The target is a LytR/AlgR family response regulator transcription factor from Brochothrix thermosphacta.

Target sequence: MKVAICDDDPALAEHVNDLIVQYDSTLFETFTYYGSKKLIQQIDTEKFDCYILDIEMDTINGVELATLIRKKGILAPIVFLTSYKEYMEAVFQVQTFDYLLKPLDKNRFFQVLDRLKLYLDKVEDTFIFSINKNKFKLEMSDIVYFEKDKRQVIIHSLSEKYRVYI

Starting minibinder: MRVEDMSLEEMKLVLYFLMPRGFYSPEDEEAVSLARASQFYLFEGRPKEGAEALARLIERIARARQ

Computed backbone of the complex, before any changes:
């Protein structure tokens, strides 16, 4: 799985890379960009399975970069790293996979990688045949409709139904 | 399983699947507000508040389909 890391601070970009390697030395192939411009130059020719973006970058910040990625029709997961909480509203509009504060906590980052692995494996391996191991990890292409039953919502898929209590 | 019985990471995944799939109209201000609130609380590591907003979003989606 190919991961783009974009942070104009090389030490921070290398730290993220080191954590990914520490998580699994073979699962992810990382590509490090020390600014948004170089990634933009390759956006049409290089396919990434995930983008890990710092927000605070010169010229084009990470939210603007994520907006450009979505405008190109790229639906890959985007994870933001930032020192500031105030960008939380802005990232809603770009379908954000997660939003992490610096300094990056190793355990929380590994949880994001666990969820990313689960998401990407399900899309690749199980798109047609499998339902997530947990009832709330759905293959969205299979959802047909929602039904309310008293204090429950029933999610109907092509092959199964799931109950969510409310 | 209740939404509030899901882990923080599970709730984040459910919300991520719901937001871009057209399960609610972008013109449905209440649904959009619930999705925003759910994302805010979940990214803040506040699973109880996030679960409440997510459950209300799912309920609203279900009622719109009846």

All structures and binding outcomes here are computer predictions, and none was measured.

The first mutant combined F17R and P20I in the binder's first helix, and its complex with the target was predicted to be tighter than the starting one. Arg17 kept phenylalanine's contacts with the target's Tyr119 and Met140 and added Asp125. Ile20 touched the target's Gln95, as proline had, and also reached Leu75. Nearby, binder Tyr16 gained a hydrogen bond to that leucine's backbone. Isoleucine offers more nonpolar surface and suits a helix better than proline, but neither replacement could be credited alone. This became the working design.

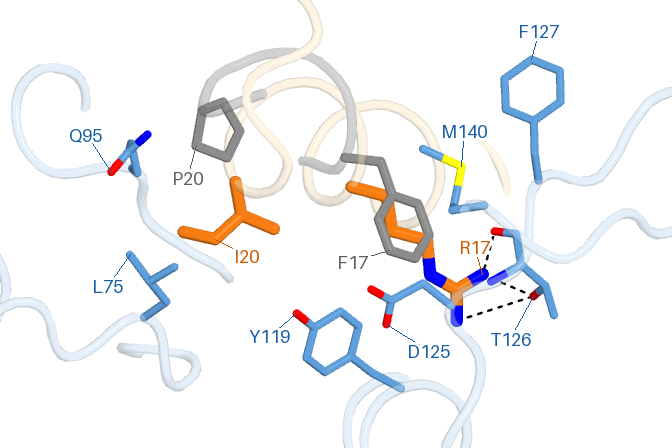
F17R and P20I near the target's Leu75, Gln95, Tyr119, Asp125 and Met140, with old side chains gray, new ones orange and target residues blue. In every panel, a dashed line is a polar contact in that particular model; the description keeps to bonds found in a majority of the models.

With F23Y, in the loop after that helix, predicted recognition of the target was intact. Phenylalanine had lain against the target's Met140, Ile143 and Phe146, whereas tyrosine kept only Phe146. The lost contacts apparently mattered little, and the working design kept Phe23.

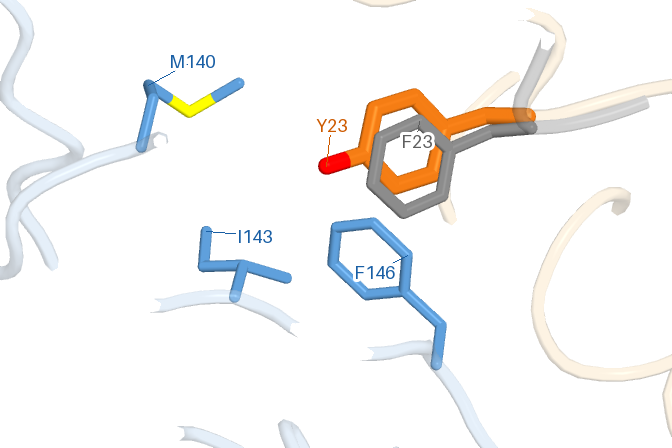
F23Y with the target's Met140, Ile143 and Phe146.

Modelled binding also held with V14I, in the first helix. Valine had touched the target's Phe127, but the slightly larger isoleucine found no lasting partner, which suggested that this contact was dispensable. Val14 stayed.

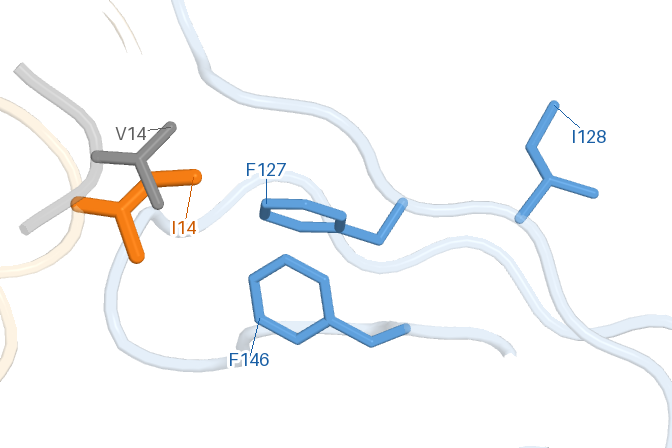
V14I with the target's Phe127, Ile128 and Phe146.

The I20F mutant's predicted affinity sank far below that of the working design. Phenylalanine retained the target's Leu75 and Gln95 and added Arg70, but binder Tyr16 lost its hydrogen bond to Leu75 and its packing against Pro77. The bulky ring may have unseated this neighbor, one helical turn away. Ile20 was retained.

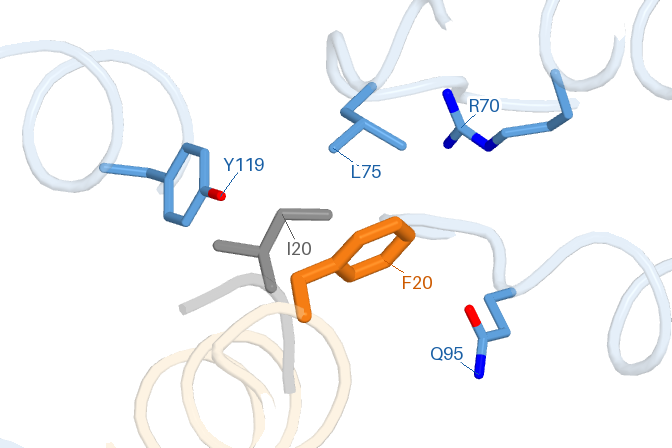
I20F with the target's Arg70, Leu75, Gln95 and Tyr119.

For Y16L in the first helix together with F43Y in the second, the computed verdict was unfavorable. Leu16 still met the target's Phe97 and Tyr119, but gave up Pro77, Thr96 and the hydrogen bond to Leu75. Tyr43 bonded to the backbone of the target's Phe97 while losing Met88, Phe92 and Thr96. Binder Lys12 also lost its salt bridge to the target's Asp98. Reduced packing at either site could have been responsible, and both replacements were dropped.

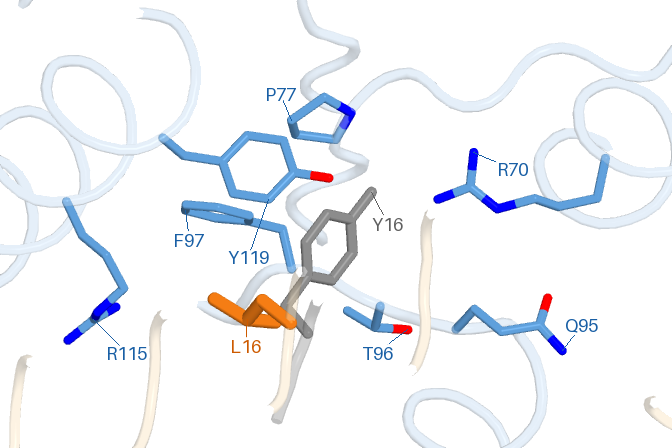
Y16L with the target's Pro77, Thr96, Phe97 and Tyr119.

The Y16F mutant was predicted to form a tighter complex than the working design. Removing the hydroxyl ended the hydrogen bond to the target's Leu75, but the ring kept Pro77, Thr96, Phe97 and Tyr119 and added Gln95. A buried hydroxyl must give up its bonds to water, so it can cost more than it returns, and this site seemed to prefer a plain ring. Phe16 joined the working design.

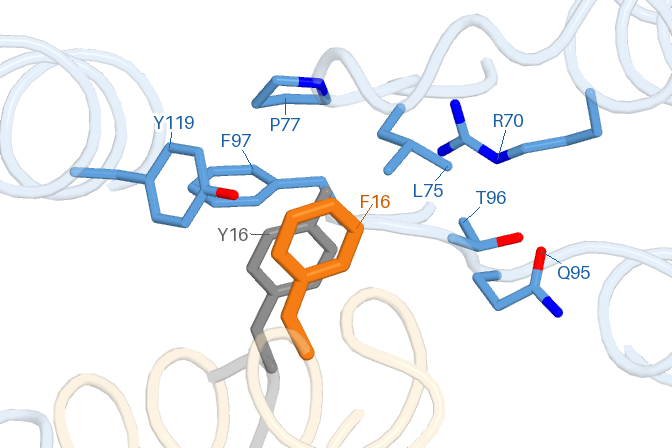
Y16F with the target's Leu75, Pro77, Gln95, Thr96, Phe97 and Tyr119.

In the mutant pairing F16Y with R17Y, computed recognition was essentially unchanged. Tyr16 recovered its hydrogen bond to the target's Leu75 and lost Gln95. Position 17 left the target's Tyr119, by then arginine's only steady partner, to touch Met140 and bond to the backbones of Met140 and Ser141. Since tyrosine had been the poorer choice at 16, Tyr17 may have compensated, though it was not tested alone. Neither replacement was kept.

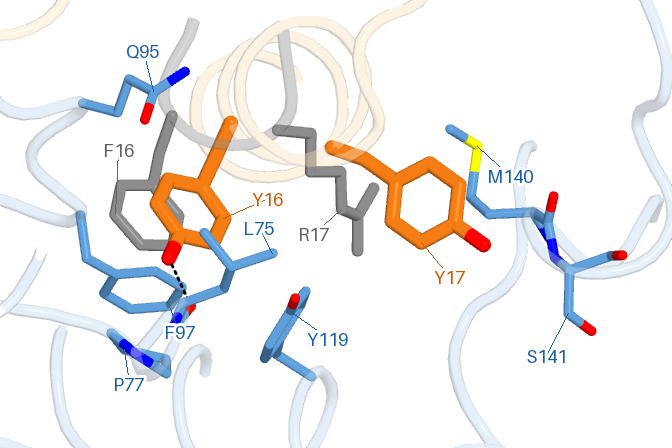
F16Y and R17Y with the target's Leu75, Gln95, Tyr119, Met140 and Ser141.

Predicted binding worsened sharply with L18G and I58V, in the first and third helices. Neither original residue had a steady target contact in the working design. In the mutant the binder shifted, with Val58 against the target's Val144 and Leu158, and Gly18 just grazing Leu158. Glycine destabilizes helices and both replacements remove nonpolar bulk, so the binder's own packing may have suffered. The pair was rejected.

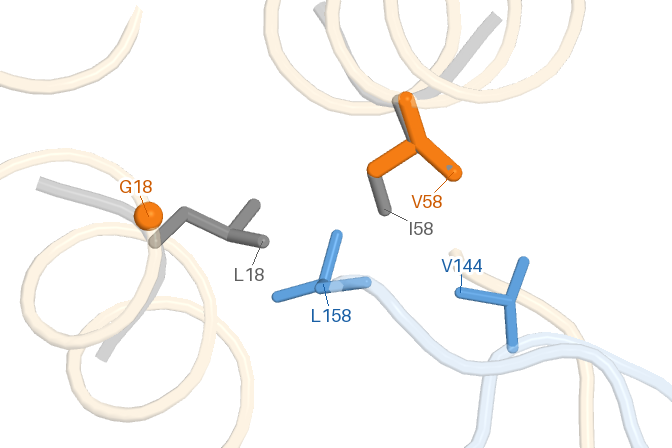
I58V and L18G with the target's Val144 and Leu158.

With E9P in the first helix and R65F in the third, expected affinity fell below the working design's. Glu9 had formed a salt bridge with the target's Arg115, despite lying near the similarly charged Asp98, whereas proline merely rested against Arg115. Phe65 reached the target's Tyr145, where arginine had made no stable contact. The lost charge pair or proline's strain on the helix could have outweighed that gain, but the effects were not separated. Both were discarded.

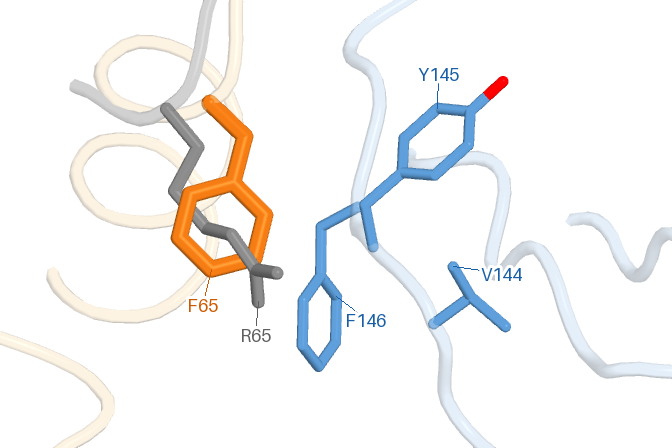
R65F with the target's Val144, Tyr145 and Phe146, the old binder laid onto the new pose.

For R17F with I20F, the predicted verdict was strongly unfavorable. Arg17 had touched the target's Tyr119, and Ile20 its Arg70, Leu75 and Gln95, but the mutant could not be placed reliably enough to read new contacts. Phe20 was the likelier cause, having already done badly alone, although Phe17 may have contributed. The working design stood.

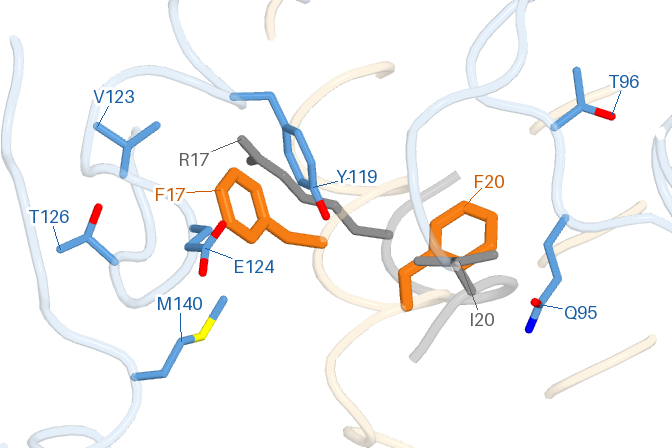
R17F and I20F with the target's Gln95, Thr96, Tyr119 and Met140.

F40I, in the second helix, gave a complex modelled as tighter than the working design's. Phenylalanine had only brushed the target's Phe92, while isoleucine settled against Met88 and Glu89. The compact, branched side chain probably fitted this target helix better, even though binder Glu44 lost its salt bridge to the target's Lys85. Ile40 was carried forward.

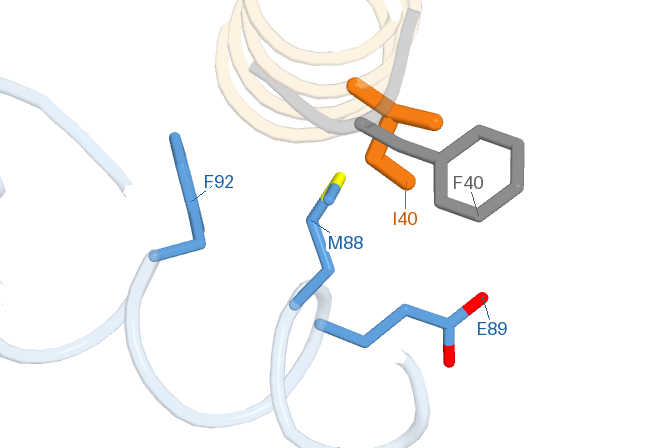
F40I with the target's Met88, Glu89 and Phe92.

In the mutant carrying F16R and A35W, in the first and second helices, predicted recognition was far poorer. Phe16 had nestled among the target's Pro77, Gln95, Thr96, Phe97 and Tyr119, and Ala35 had lain against Phe92. No trustworthy binding arrangement emerged for the mutant. Burying a charge in the ring's place or forcing tryptophan into alanine's space could each have explained this, and neither replacement was adopted.

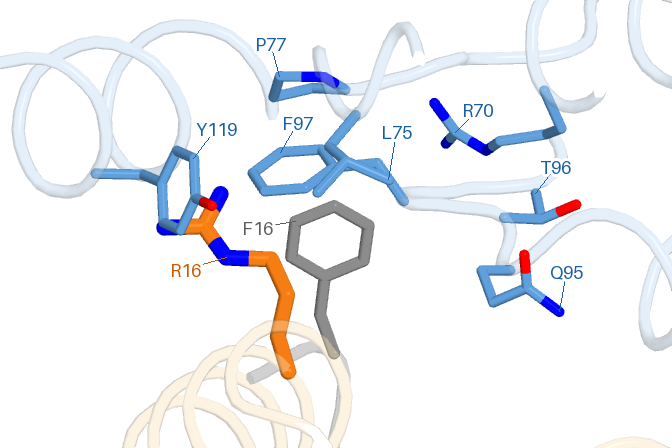
F16R with the target's Pro77, Gln95, Thr96, Phe97 and Tyr119, the mutant laid onto the earlier design's pose.

Computed binding held with F23M. By then phenylalanine made only glancing contact with the target's Ile143, and methionine made equally little with Val144. As with tyrosine earlier, this loop position seemed to contribute little. Phe23 remained.

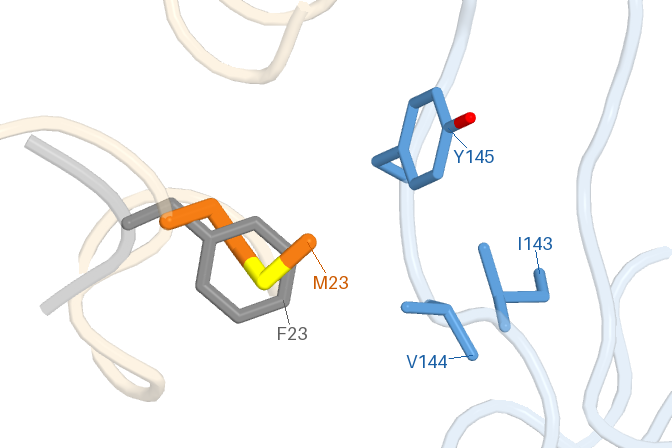
F23M with the target's Ile143, Val144 and Tyr145.

Predicted affinity dropped far below the working design's with K12R, in the first helix. Like lysine, arginine formed a salt bridge with the target's Asp98, close to the positive Arg108 and Arg115. However, it no longer packed against Asp98, the binder shifted, and binder Met19 and Val32 both lost the target's Phe92. Arginine's broader tip may have fitted poorly among these charges, so conserving charge was not enough. Lys12 was kept.

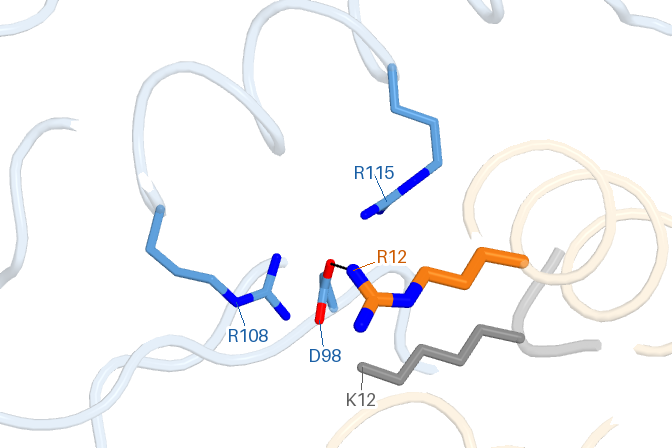
K12R with the target's Asp98, Arg108 and Arg115.

The modelled verdict on A35I, in the second helix, was unfavorable. Alanine had sat against the target's Phe92, yet the larger isoleucine made no consistent target contact. Binder Met19 also lost that ring, although Ile40 gained it, and binder Phe16 lost the target's Gln95. Extra bulk probably disturbed a close fit, a reading consistent with the earlier mutant containing Trp35. Ala35 stayed.

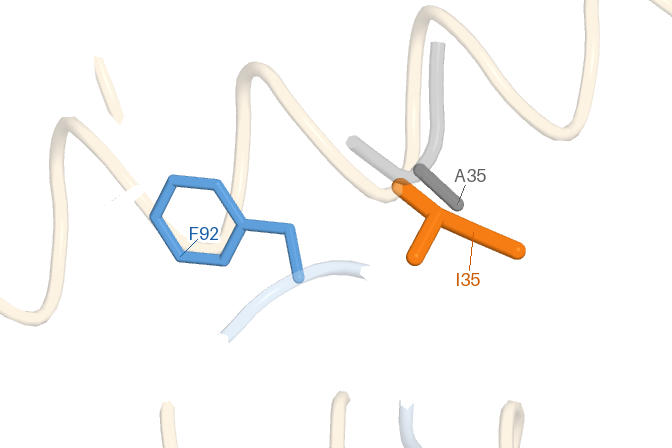
A35I with the target's Phe92.

With M19L, in the first helix, the complex was predicted to be about as tight as the working design's. Leucine touched the target's Phe92 and Gln95 just as methionine had, suggesting that either medium-sized nonpolar side chain could serve. The working design kept Met19.

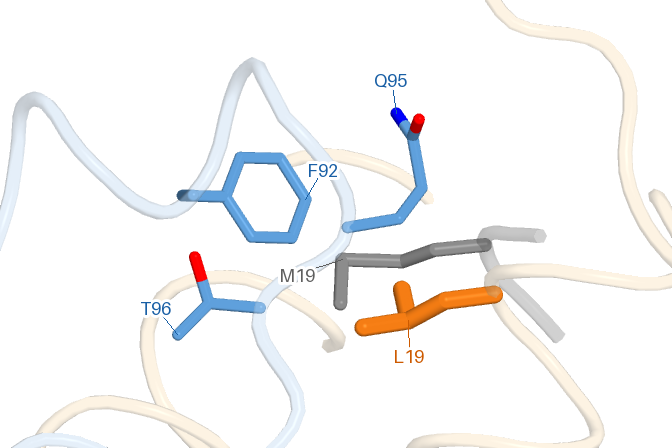
M19L with the target's Phe92, Gln95 and Thr96.

In the E44D mutant, changed in the second helix, expected recognition was intact. Glutamate had rested against the target's Met88, and the shorter aspartate exchanged that contact for a salt bridge with Lys85. The trade appeared to be even, and Glu44 was retained.

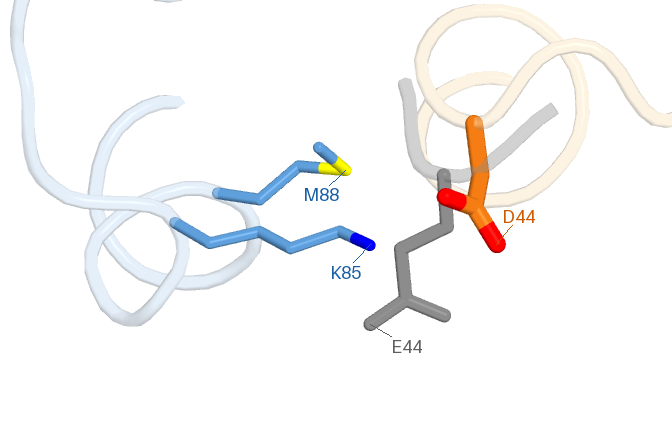
E44D with the target's Lys85 and Met88.

The best design overall carried Y16F, F17R, P20I and F40I. It was predicted to bind far better than the starting design, with a confidently modelled interface.

Final sequence: MRVEDMSLEEMKLVLFRLMIRGFYSPEDEEAVSLARASQIYLFEGRPKEGAEALARLIERIARARQ

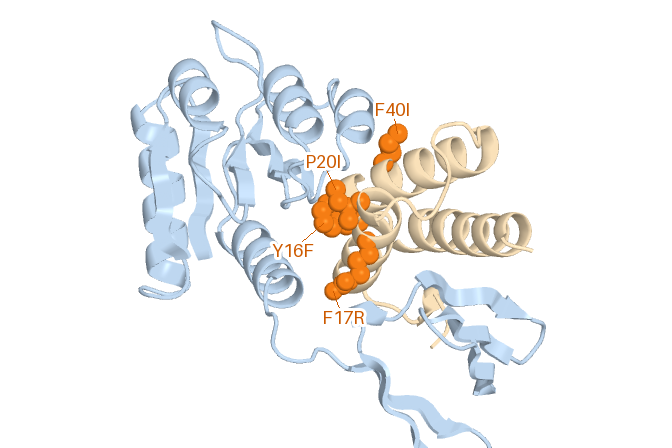
The whole final complex, with the target pale blue, the binder pale orange and side chains that differ from the start shown as orange spheres.

The predictions favor a binder whose first two helices fit closely against the target's surface from Met88 to Tyr99, extending to Leu75, Pro77 and Tyr119. Binder position 16 does best with a plain aromatic ring, lodged among the target's Pro77, Phe97 and Tyr119. Branched, nonpolar isoleucine suits position 20, by the target's Leu75 and Gln95, and position 40, by its Met88 and Glu89. Around the target's Phe92, the models favor a small alanine at 35 and accept methionine or leucine at 19. Phe43 covers the target's Met88 and Thr96 through Tyr99, though it was never varied alone.

Among the charged contacts, the predictions favor lysine at 12, paired with the target's Asp98, and probably glutamate at 9, paired with its Arg115. Binder positions 14, 23 and 44 tolerated the conservative replacements tried, and the case for arginine at 17 remains unsettled.

The predictions argue against phenylalanine at 20, added bulk at 35 and arginine at 12. Leucine or arginine at 16, proline at 9 and glycine at 18 also look risky, although each was seen only alongside another replacement. Throughout, a close nonpolar fit tended to matter more to predicted binding than an extra hydrogen bond or salt bridge.